# Designing a Minibinder for a YncE Family Protein, Trial by Trial

How does a small protein hold a surface that is greasy in one place and polar in the next? The target is a YncE family protein from Streptomyces, and the binder is a 73-residue minibinder. Every structure and every outcome here is computed, read from how a prediction model judges each interface, and nothing is measured.

Target sequence: MHLTSTGKLLAGEVRMEPDPVSRLGRHAPGRLTVFSAGTRRQLGELEVGLCPLTITSSPDGRIAYVSCVASSTVDIVDLQTLRGLARLDIAKLGEPGAHGLAYIPRPA

Starting binder sequence: RFYEVVQGFDLSRADDGTRTFLFLLEDASDPASPHHLLVRATVAGDVSELEIIGAKPAPAPPFSDAEIRAAKR

The target's Leu85, Leu88, Ile90 and Leu93 form a nonpolar stretch that calls for nonpolar partners. Its Thr54 and Ser67 offer hydrogen bonds, Tyr65 offers an aromatic face, and a loop at Ser58, Pro59 and Asp60 mixes polar, nonpolar and charged character. The starting binder meets these with strands and loops. Each trial makes several edits at once to the current lead, the best design so far.

## Trial 1: Tyr19, Val41, Leu63

Problem: What happens with tyrosine in place of Arg19, valine in place of Ala41 and leucine in place of Phe63? On strand 3, Arg19 lies against the target's Leu85. Ala41, on strand 4, grazes Leu88, and Phe63, in a loop, has no steady contact.

Solution: The variant ranks far lower, so the lead stays. The model finds no reliable placement for it, so there are no new contacts to read and no edit can be singled out.

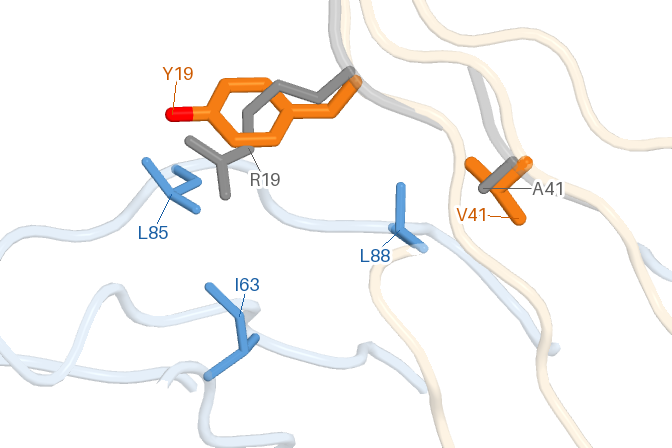
Tyrosine in place of Arg19 and valine in place of Ala41, near the target's Ile63, Leu85 and Leu88; old side chains are gray, new ones orange and target residues blue. These views use one predicted model apiece and draw its polar contacts as dashes; some don't hold up in repeat predictions, and the text doesn't count them.

## Trial 2: Asp9, Lys48, Ser54

Problem: Can charge replace an aromatic ring at the loop? The edits are aspartate in place of Phe9, which rests on the target's Pro59; lysine in place of Ser48, which grazes Leu88; and serine in place of Gly54, which grazes Tyr103. The last two sit on strand 5.

Solution: The trio is predicted to weaken binding, and the lead stays. Asp9 still meets Pro59 and gains a backbone hydrogen bond to Tyr65, but Asp10 loses its own. Lys48 and Ser54 touch nothing steadily, and Tyr3 loses Leu93. A charged side chain probably suits proline less well than an aromatic one.

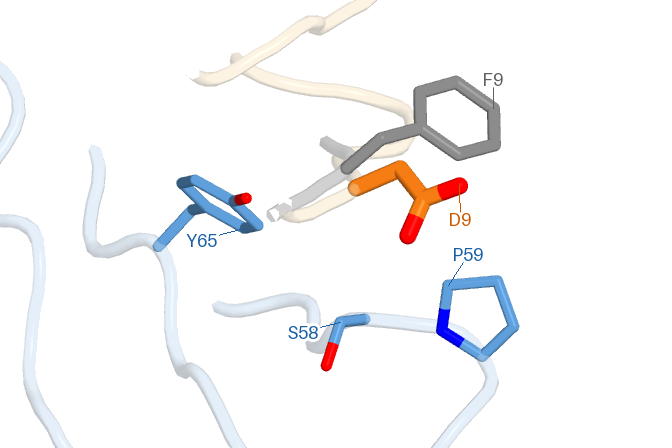
Aspartate in place of Phe9, near the target's Ser58, Pro59 and Tyr65.

## Trial 3: Pro1, Asp61, Ala62

Problem: Does the binder's first residue need its charge? Proline goes in place of Arg1, a loop residue whose side chain hydrogen-bonds to the backbone of the target's Gly94. Aspartate in place of Pro61 and alanine in place of Pro62 alter a loop with no steady contact.

Solution: This variant ranks higher and becomes the current lead, carrying all three edits forward. Pro1 gives up the hydrogen bond and rests against Ala91, while positions 61 and 62 still touch nothing. A small nonpolar residue plausibly suits an alanine, though the trial doesn't separate the edits.

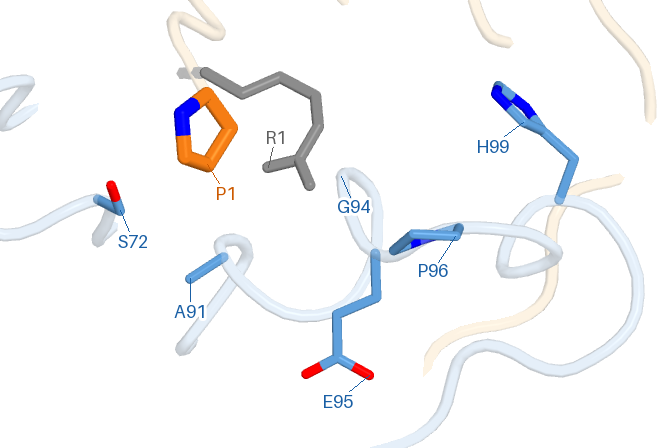
Proline in place of Arg1, near the target's Ser72, Ala91, Gly94, Glu95, Pro96 and His99.

## Trial 4: Gln4, Asp48, Phe50

Problem: Do extra contacts along strand 5 help? Glutamine goes in place of Glu4, a strand 1 residue that hydrogen-bonds to the target's Thr54. Aspartate replaces Ser48, which grazes Leu88, and phenylalanine replaces Leu50, which sits on Ile90 and Leu93.

Solution: The set is predicted to be tolerated, with about the same rank, so the lead is unchanged. Gln4 keeps every contact of Glu4. Asp48 forms a salt bridge with Lys92, as opposite charges allow, and Phe50 spreads from Leu88 to Leu93. Elsewhere, Phe23 loses Ile76 and Val43 trades Ala86 for Leu88, so gains and losses may cancel.

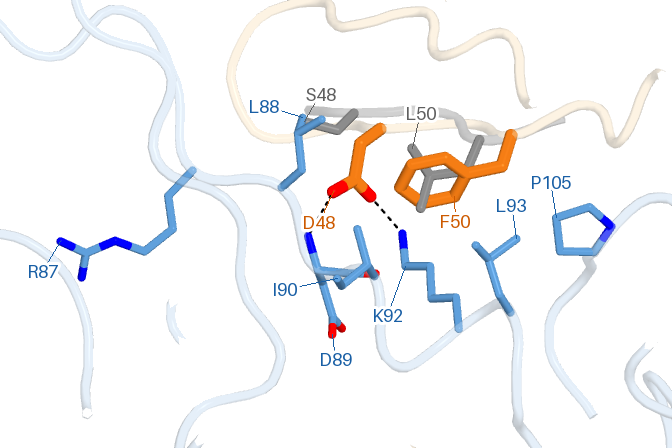
Phenylalanine in place of Leu50 and aspartate in place of Ser48, near the target's Leu88, Asp89, Ile90, Lys92 and Leu93.

## Trial 5: Val1, Trp25, Tyr50

Problem: Would larger aromatics cover the nonpolar stretch better? The edits are valine in place of Pro1, which rests on the target's Ala91; tryptophan in place of Leu25 on strand 3, which grazes Leu93; and tyrosine in place of Leu50, which covers Ile90 and Leu93.

Solution: Together they are computed to be strongly unfavorable, and the lead stays. Yet Trp25 reaches Ile90 and Leu93, and Tyr50 meets Leu88, Asp89 and Leu93 and hydrogen-bonds to the backbone of Asp89. Only Val1 clearly loses ground, now just brushing Ser72. The contacts don't explain so large a drop.

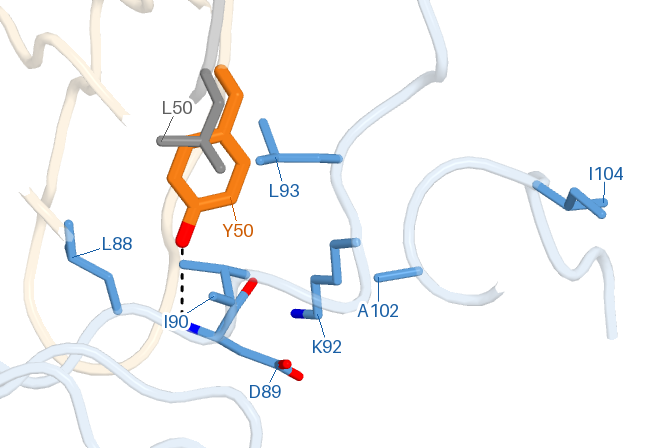
Tyrosine in place of Leu50, near the target's Leu88, Asp89, Ile90, Lys92 and Leu93.

## Trial 6: Val8, Met21, Ile51

Problem: How much freedom do strands 1 and 3 allow? Valine goes in place of Gly8, which lies lightly along the target's Thr56 to Pro59 and Tyr65. Methionine replaces Phe21, which sits on Tyr65 and Ile76, and isoleucine replaces Glu51, which has no steady contact.

Solution: The combination is predicted to be highly damaging, and the lead stays. No dependable placement emerges, so the new contacts are unknown. Val8 adds bulk close to the target and Met21 removes an aromatic ring; either could contribute.

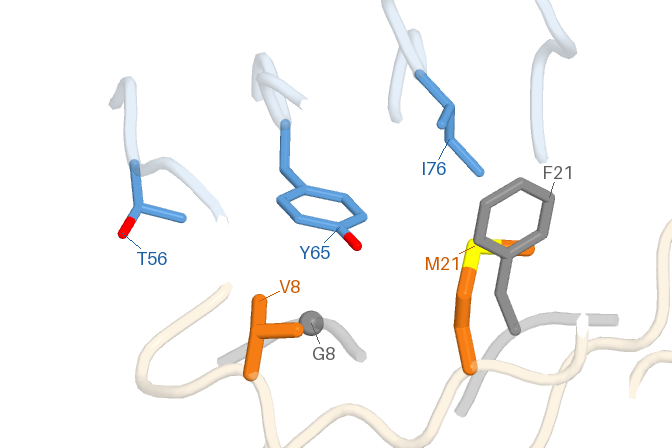
Methionine in place of Phe21 and valine in place of Gly8, near the target's Thr56, Tyr65 and Ile76.

## Trial 7: Met48, Gln49, Asp51

Problem: Can a longer nonpolar side chain at position 48 make more of Leu88? Methionine goes in place of Ser48, which only grazes that target residue. Glutamine in place of Glu49 and aspartate in place of Glu51 change strand 5 neighbors without steady contacts.

Solution: The variant ranks far lower, leaving the lead as it is. Met48 does settle on Leu88 and Asp89, while the other two still touch nothing steadily. The contacts at these positions improve if anything, so they leave the result unexplained.

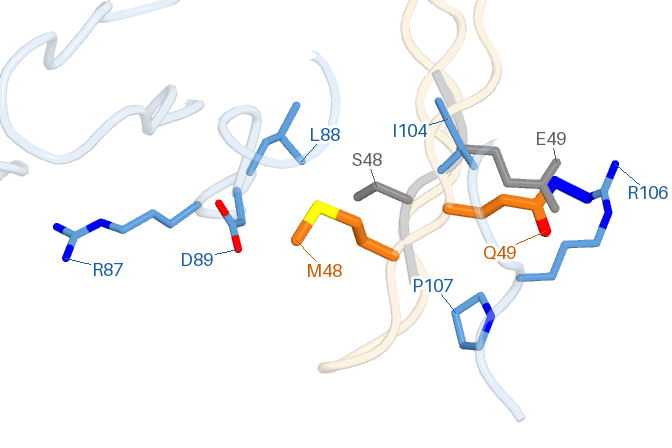
Methionine in place of Ser48 and glutamine in place of Glu49, near the target's Arg87, Leu88, Asp89 and Ile104.

## Trial 8: Ile37, Ala50, Asp51

Problem: What if the side chain at position 50 shrinks? Alanine goes in place of Leu50, which covers the target's Ile90 and Leu93. Isoleucine in place of Leu37 on strand 4 and aspartate in place of Glu51 alter residues without steady contacts.

Solution: The edits are predicted to destabilize the complex, and the lead stays. The binder shifts on the target. Ala50 meets Leu88 and pairs backbone to backbone with Arg87, and Ile37 reaches Leu93 and His99, but Phe2 loses Val69 and Tyr3 loses Ile90 and its bond to Gly94. Alanine is probably too small to fill leucine's place.

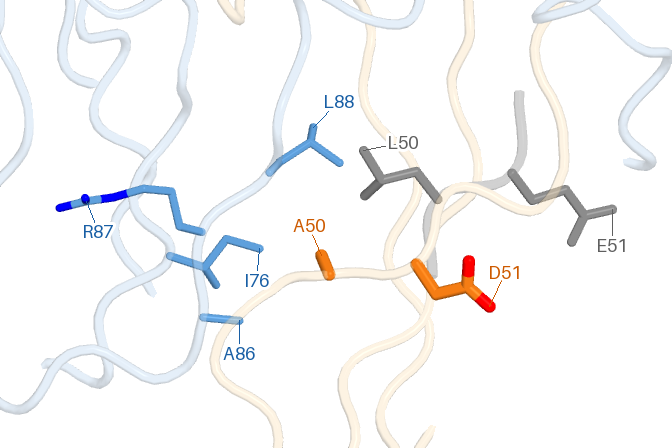
Alanine in place of Leu50 and aspartate in place of Glu51, near the target's Ile76, Ala86, Arg87 and Leu88, with the old binder laid onto the new pose.

## Trial 9: Phe4, Asp8, Val52

Problem: Can position 4 do without a polar group? Phenylalanine goes in place of Glu4, which hydrogen-bonds to the target's Thr54 and lies against Ser67 and Val69. Aspartate replaces Gly8, lightly placed by the Ser58 loop, and valine replaces Ile52 on strand 5, which sits on Leu93 and Ala102.

Solution: This set is predicted to weaken binding severely, and the lead stays. The model can't place the variant with confidence. One likely factor is that phenylalanine's side chain cannot hydrogen-bond to Thr54, but the edits are not separated.

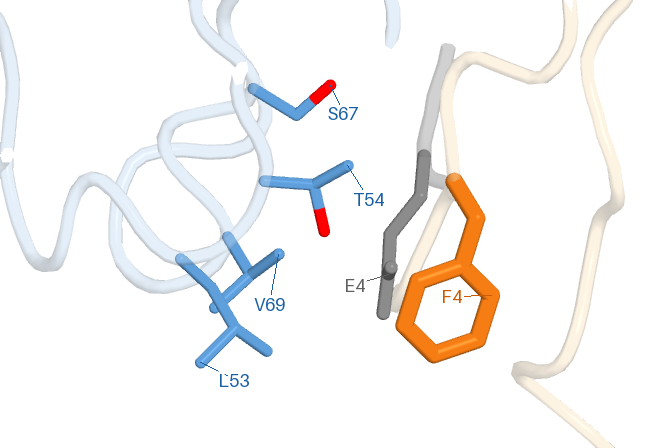
Phenylalanine in place of Glu4, near the target's Leu53, Thr54, Ser67 and Val69, with the variant laid onto the earlier design's pose.

## Trial 10: Val8, Phe50, Trp52

Problem: Is there room for more bulk at three contact points? Valine replaces Gly8, beside the target's Ser58 loop; phenylalanine replaces Leu50, on Ile90 and Leu93; and tryptophan replaces Ile52, on Leu93 and Ala102.

Solution: The trio is computed to be very unfavorable, and the lead stays. Again the binder has no trustworthy position. Phe50 is tolerated in trial 4, so suspicion falls more on the added size of Val8 or Trp52, which this trial can't tell apart.

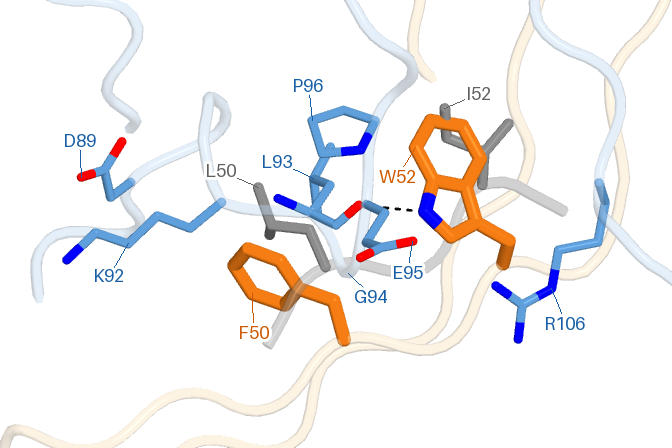
Tryptophan in place of Ile52 and phenylalanine in place of Leu50, near the target's Asp89, Lys92, Leu93, Gly94 and Pro96.

## Trial 11: Asp14, Val19, Leu23

Problem: Can strand 3 be trimmed? Valine goes in place of Arg19, which lies on the target's Leu85, and leucine in place of Phe23, which covers Tyr65, Ile76 and Leu88. Aspartate replaces Ala14, on strand 2 and without steady contact.

Solution: The variant is predicted to strengthen binding and becomes the current lead, with all three edits kept. Val19 touches nothing steadily and Leu23 keeps only Tyr65. Phe9 now makes a backbone hydrogen bond to Tyr65, while Asp10 meets Pro59 and its side chain hydrogen-bonds to the backbone of Asp60. Leucine stays nonpolar, which may be enough here, but the contacts don't clearly explain the gain.

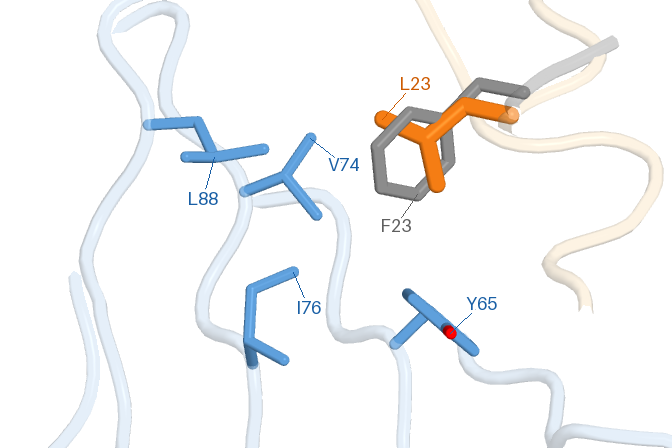
Leucine in place of Phe23, near the target's Tyr65, Val74, Ile76 and Leu88.

## Trial 12: Met11, Lys25, Asn50

Problem: Will the nonpolar stretch accept polar partners? Asparagine goes in place of Leu50, which covers the target's Leu88, Ile90 and Leu93, and lysine in place of Leu25, which grazes Leu93. Methionine replaces Leu11, a loop residue on Ile63.

Solution: The variant ranks far lower, and the lead stays. It has no reliable placement. Asparagine is a polar partner for three nonpolar residues, a likely though unisolated cause.

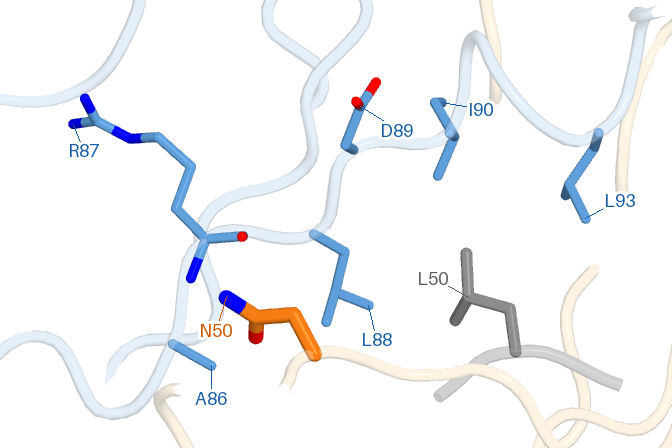
Asparagine in place of Leu50, near the target's Leu88, Asp89, Ile90 and Leu93, with the variant laid onto the earlier design's pose.

## Trial 13: Asp4, Asn6, Ala54

Problem: Does the length of the acid at position 4 matter? Aspartate goes in place of Glu4, which hydrogen-bonds to the target's Thr54. Asparagine replaces Val6, which grazes Thr56, and alanine replaces Gly54, which has no steady contact.

Solution: The edits are predicted to be very damaging, and the lead stays. Surprisingly, Asp4 keeps Thr54 and adds a hydrogen bond to Ser67, and Asn6 still grazes Thr56. Farther off, Asp10 loses Pro59 and Phe21 loses Leu88. Those losses look modest beside the drop, which remains unexplained.

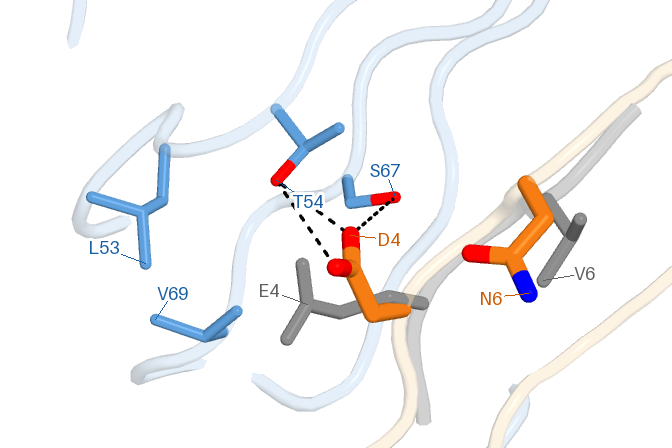
Aspartate in place of Glu4 and asparagine in place of Val6, near the target's Leu53, Thr54, Ser67 and Val69.

## Trial 14: Tyr5, Ala52, Glu55

Problem: Can a large aromatic take over from a compact strand residue? Tyrosine goes in place of Val5, which nestles by the target's Thr56, Tyr65 and Val74 and makes a backbone hydrogen bond to Ser67. Alanine replaces Ile52, on Leu93, and glutamate replaces Ala55, which has no steady contact.

Solution: The set is predicted to destabilize the complex greatly, and the lead stays. The binder shifts, Tyr5 only brushes Thr54, and Glu4 loses Thr54 altogether. Ala52 merely grazes Leu93. Tyrosine is probably too large for valine's place.

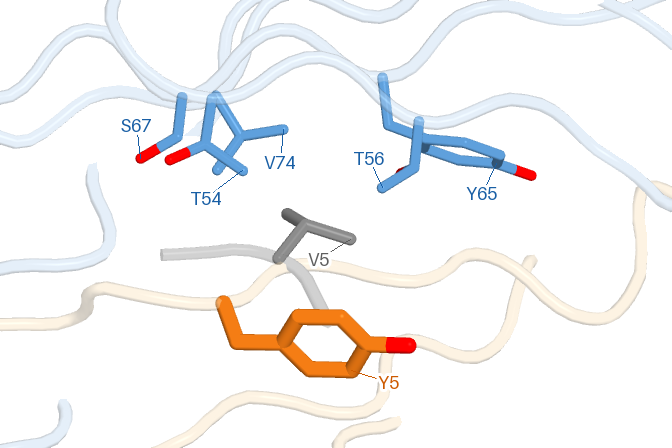
Tyrosine in place of Val5, near the target's Thr54, Thr56, Tyr65, Ser67 and Val74.

## Trial 15: Trp2, Thr4, Thr8

Problem: How do three changes near the binder's start combine? Tryptophan goes in place of Phe2, on the target's Val69; threonine in place of Glu4, bonded to Thr54; and threonine in place of Gly8, lightly beside Ser57, Ser58 and Tyr65.

Solution: They are computed to be highly unfavorable, and the lead stays. No firm placement results, so the contacts can't say which edit matters. Added bulk at position 8 is one plausible cause.

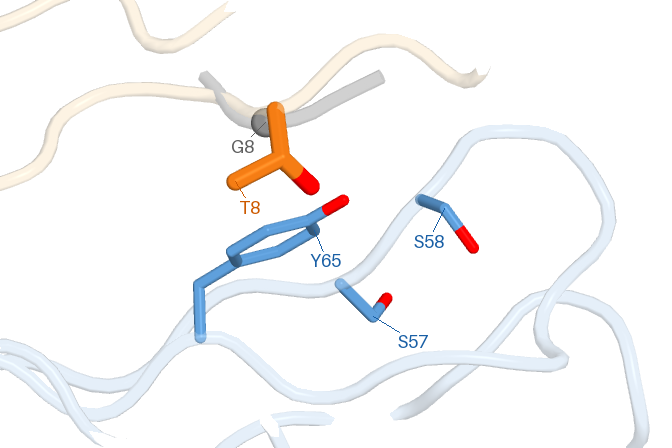
Threonine in place of Gly8, near the target's Ser57, Ser58 and Tyr65, with the variant laid onto the earlier design's pose.

## Trial 16: Leu2, Val4, Val50

Problem: Are smaller nonpolar residues enough? Leucine goes in place of Phe2, on the target's Val69; valine in place of Glu4, bonded to Thr54; and valine in place of Leu50, on Leu88, Ile90 and Leu93.

Solution: The variant ranks lower, and the lead stays. Leu2 keeps Val69. Val4 touches Thr54 and Ser67 without the hydrogen bond, Val50 loses Ile90, and Tyr3 loses its bond to Gly94. Valine's side chain cannot hydrogen-bond, which probably costs something at Thr54.

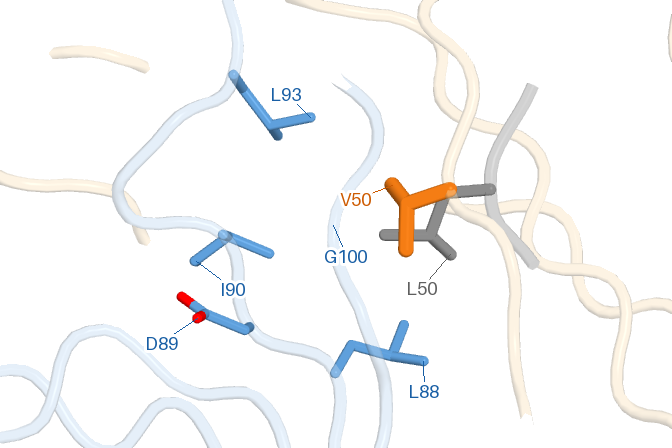
Valine in place of Leu50, near the target's Leu88, Asp89, Ile90, Leu93 and Gly100.

## Trial 17: Val9, His52, Val55

Problem: Can histidine stand in for isoleucine on strand 5? It goes in place of Ile52, on the target's Leu93. Valine replaces Phe9, which makes a backbone hydrogen bond to Tyr65, and another valine replaces Ala55, which has no steady contact.

Solution: The trio is predicted to weaken binding sharply, and the lead stays. The binder shifts, and His52 leaves Leu93 for His99 and Ala102. Val9 keeps its backbone bond and adds Pro59, but Asp10 loses both Pro59 and its bond to Asp60. Histidine is more polar than isoleucine, which may suit Leu93 less.

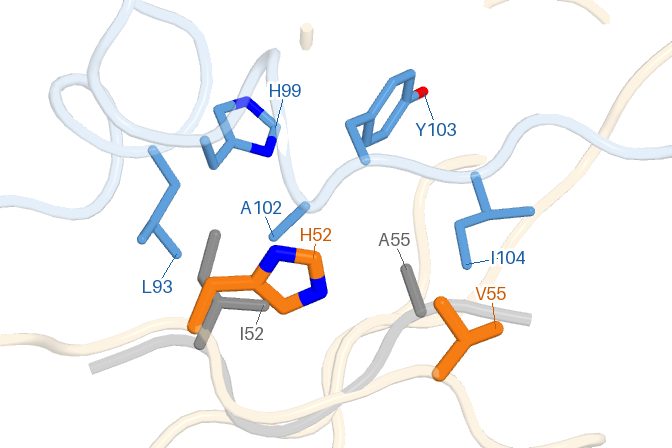
Histidine in place of Ile52 and valine in place of Ala55, near the target's Leu93, His99, Ala102, Tyr103 and Ile104.

## Trial 18: Asp4, Pro10, Ser55

Problem: Is Asp10 a help or a burden? It hydrogen-bonds to the backbone of the target's Asp60, yet its charge sits near that residue's like charge. Proline takes its place, with aspartate in place of Glu4, bonded to Thr54, and serine in place of Ala55, which has no steady contact.

Solution: The edits are predicted to be very damaging, and the lead stays. Pro10 rests on Ser58 instead, and Leu11 loses Ile63. Asp4 again keeps Thr54. Proline's side chain cannot replace the lost hydrogen bond, a probable part of the cost.

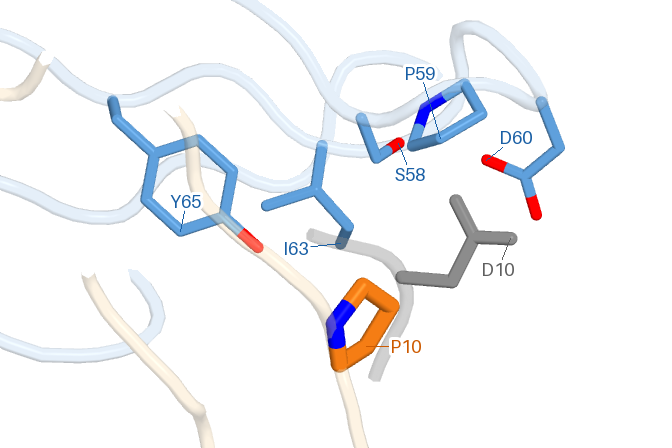
Proline in place of Asp10, near the target's Ser58, Pro59, Asp60, Ile63 and Tyr65.

## Trial 19: Ala1, Tyr21, Ile50

Problem: Do close relatives serve as well? Alanine goes in place of Pro1, on the target's Ala91; tyrosine in place of Phe21, on Tyr65, Ile76 and Leu88; and isoleucine in place of Leu50, on Leu88, Ile90 and Leu93.

Solution: The variant ranks lower, and the lead stays. Ala1 only brushes Ser72, and Tyr21 gives up Tyr65 and Leu88 for Ile63 and Leu85. Ile50 loses Ile90 but reaches Gly100, Leu101 and Ala102. Tyrosine's added polar group may fit this nonpolar setting less well, though wider contact elsewhere makes the cause uncertain.

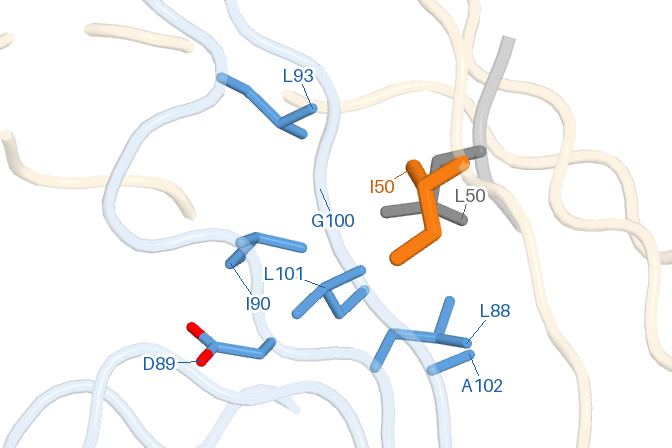
Isoleucine in place of Leu50, near the target's Leu88, Ile90, Leu93, Gly100 and Leu101.

## The best design

The lead from trial 11 is the overall best, and it is predicted to bind far more strongly than the start. It carries Pro1, Asp14, Val19, Leu23, Asp61 and Ala62.

Final binder sequence: PFYEVVQGFDLSRDDDGTVTFLLLLEDASDPASPHHLLVRATVAGDVSELEIIGAKPAPADAFSDAEIRAAKR

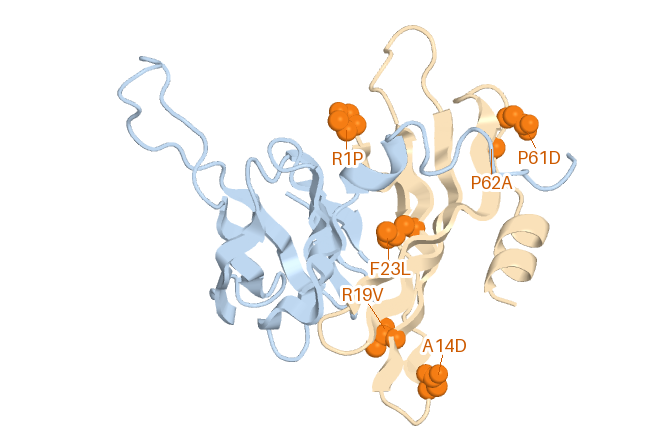
The whole final complex, with the target pale blue, the binder pale orange and the side chains that differ from the start shown as orange spheres.

## What does this target want from a binder?

The predictions favor a nonpolar core. Leu50 covers the target's Leu88, Ile90 and Leu93, and no substitute ranks higher; phenylalanine ties once, in company. Ile52 belongs on Leu93, and every set that replaces it ranks far lower. Phe21 serves Tyr65, Ile76 and Leu88, while position 23 accepts leucine. Val5 suits a compact site that tyrosine appears to overfill.

At Thr54, a side chain that can hydrogen-bond looks best. Glutamine is tolerated in place of Glu4, while sets with nonpolar residues there rank lower. Aspartate keeps the bond, yet both of its sets rank far lower, for reasons that stay open. Asp10 is worth keeping for its bond to Asp60's backbone, and Pro1 for its fit against Ala91.

The predictions advise against side chains at Gly8, since all four sets that add one lose a reliable placement. They also caution against counting contacts: several variants touch more of the target and still rank lower. Because every trial combines edits, each of these lessons is a lean, not a proof.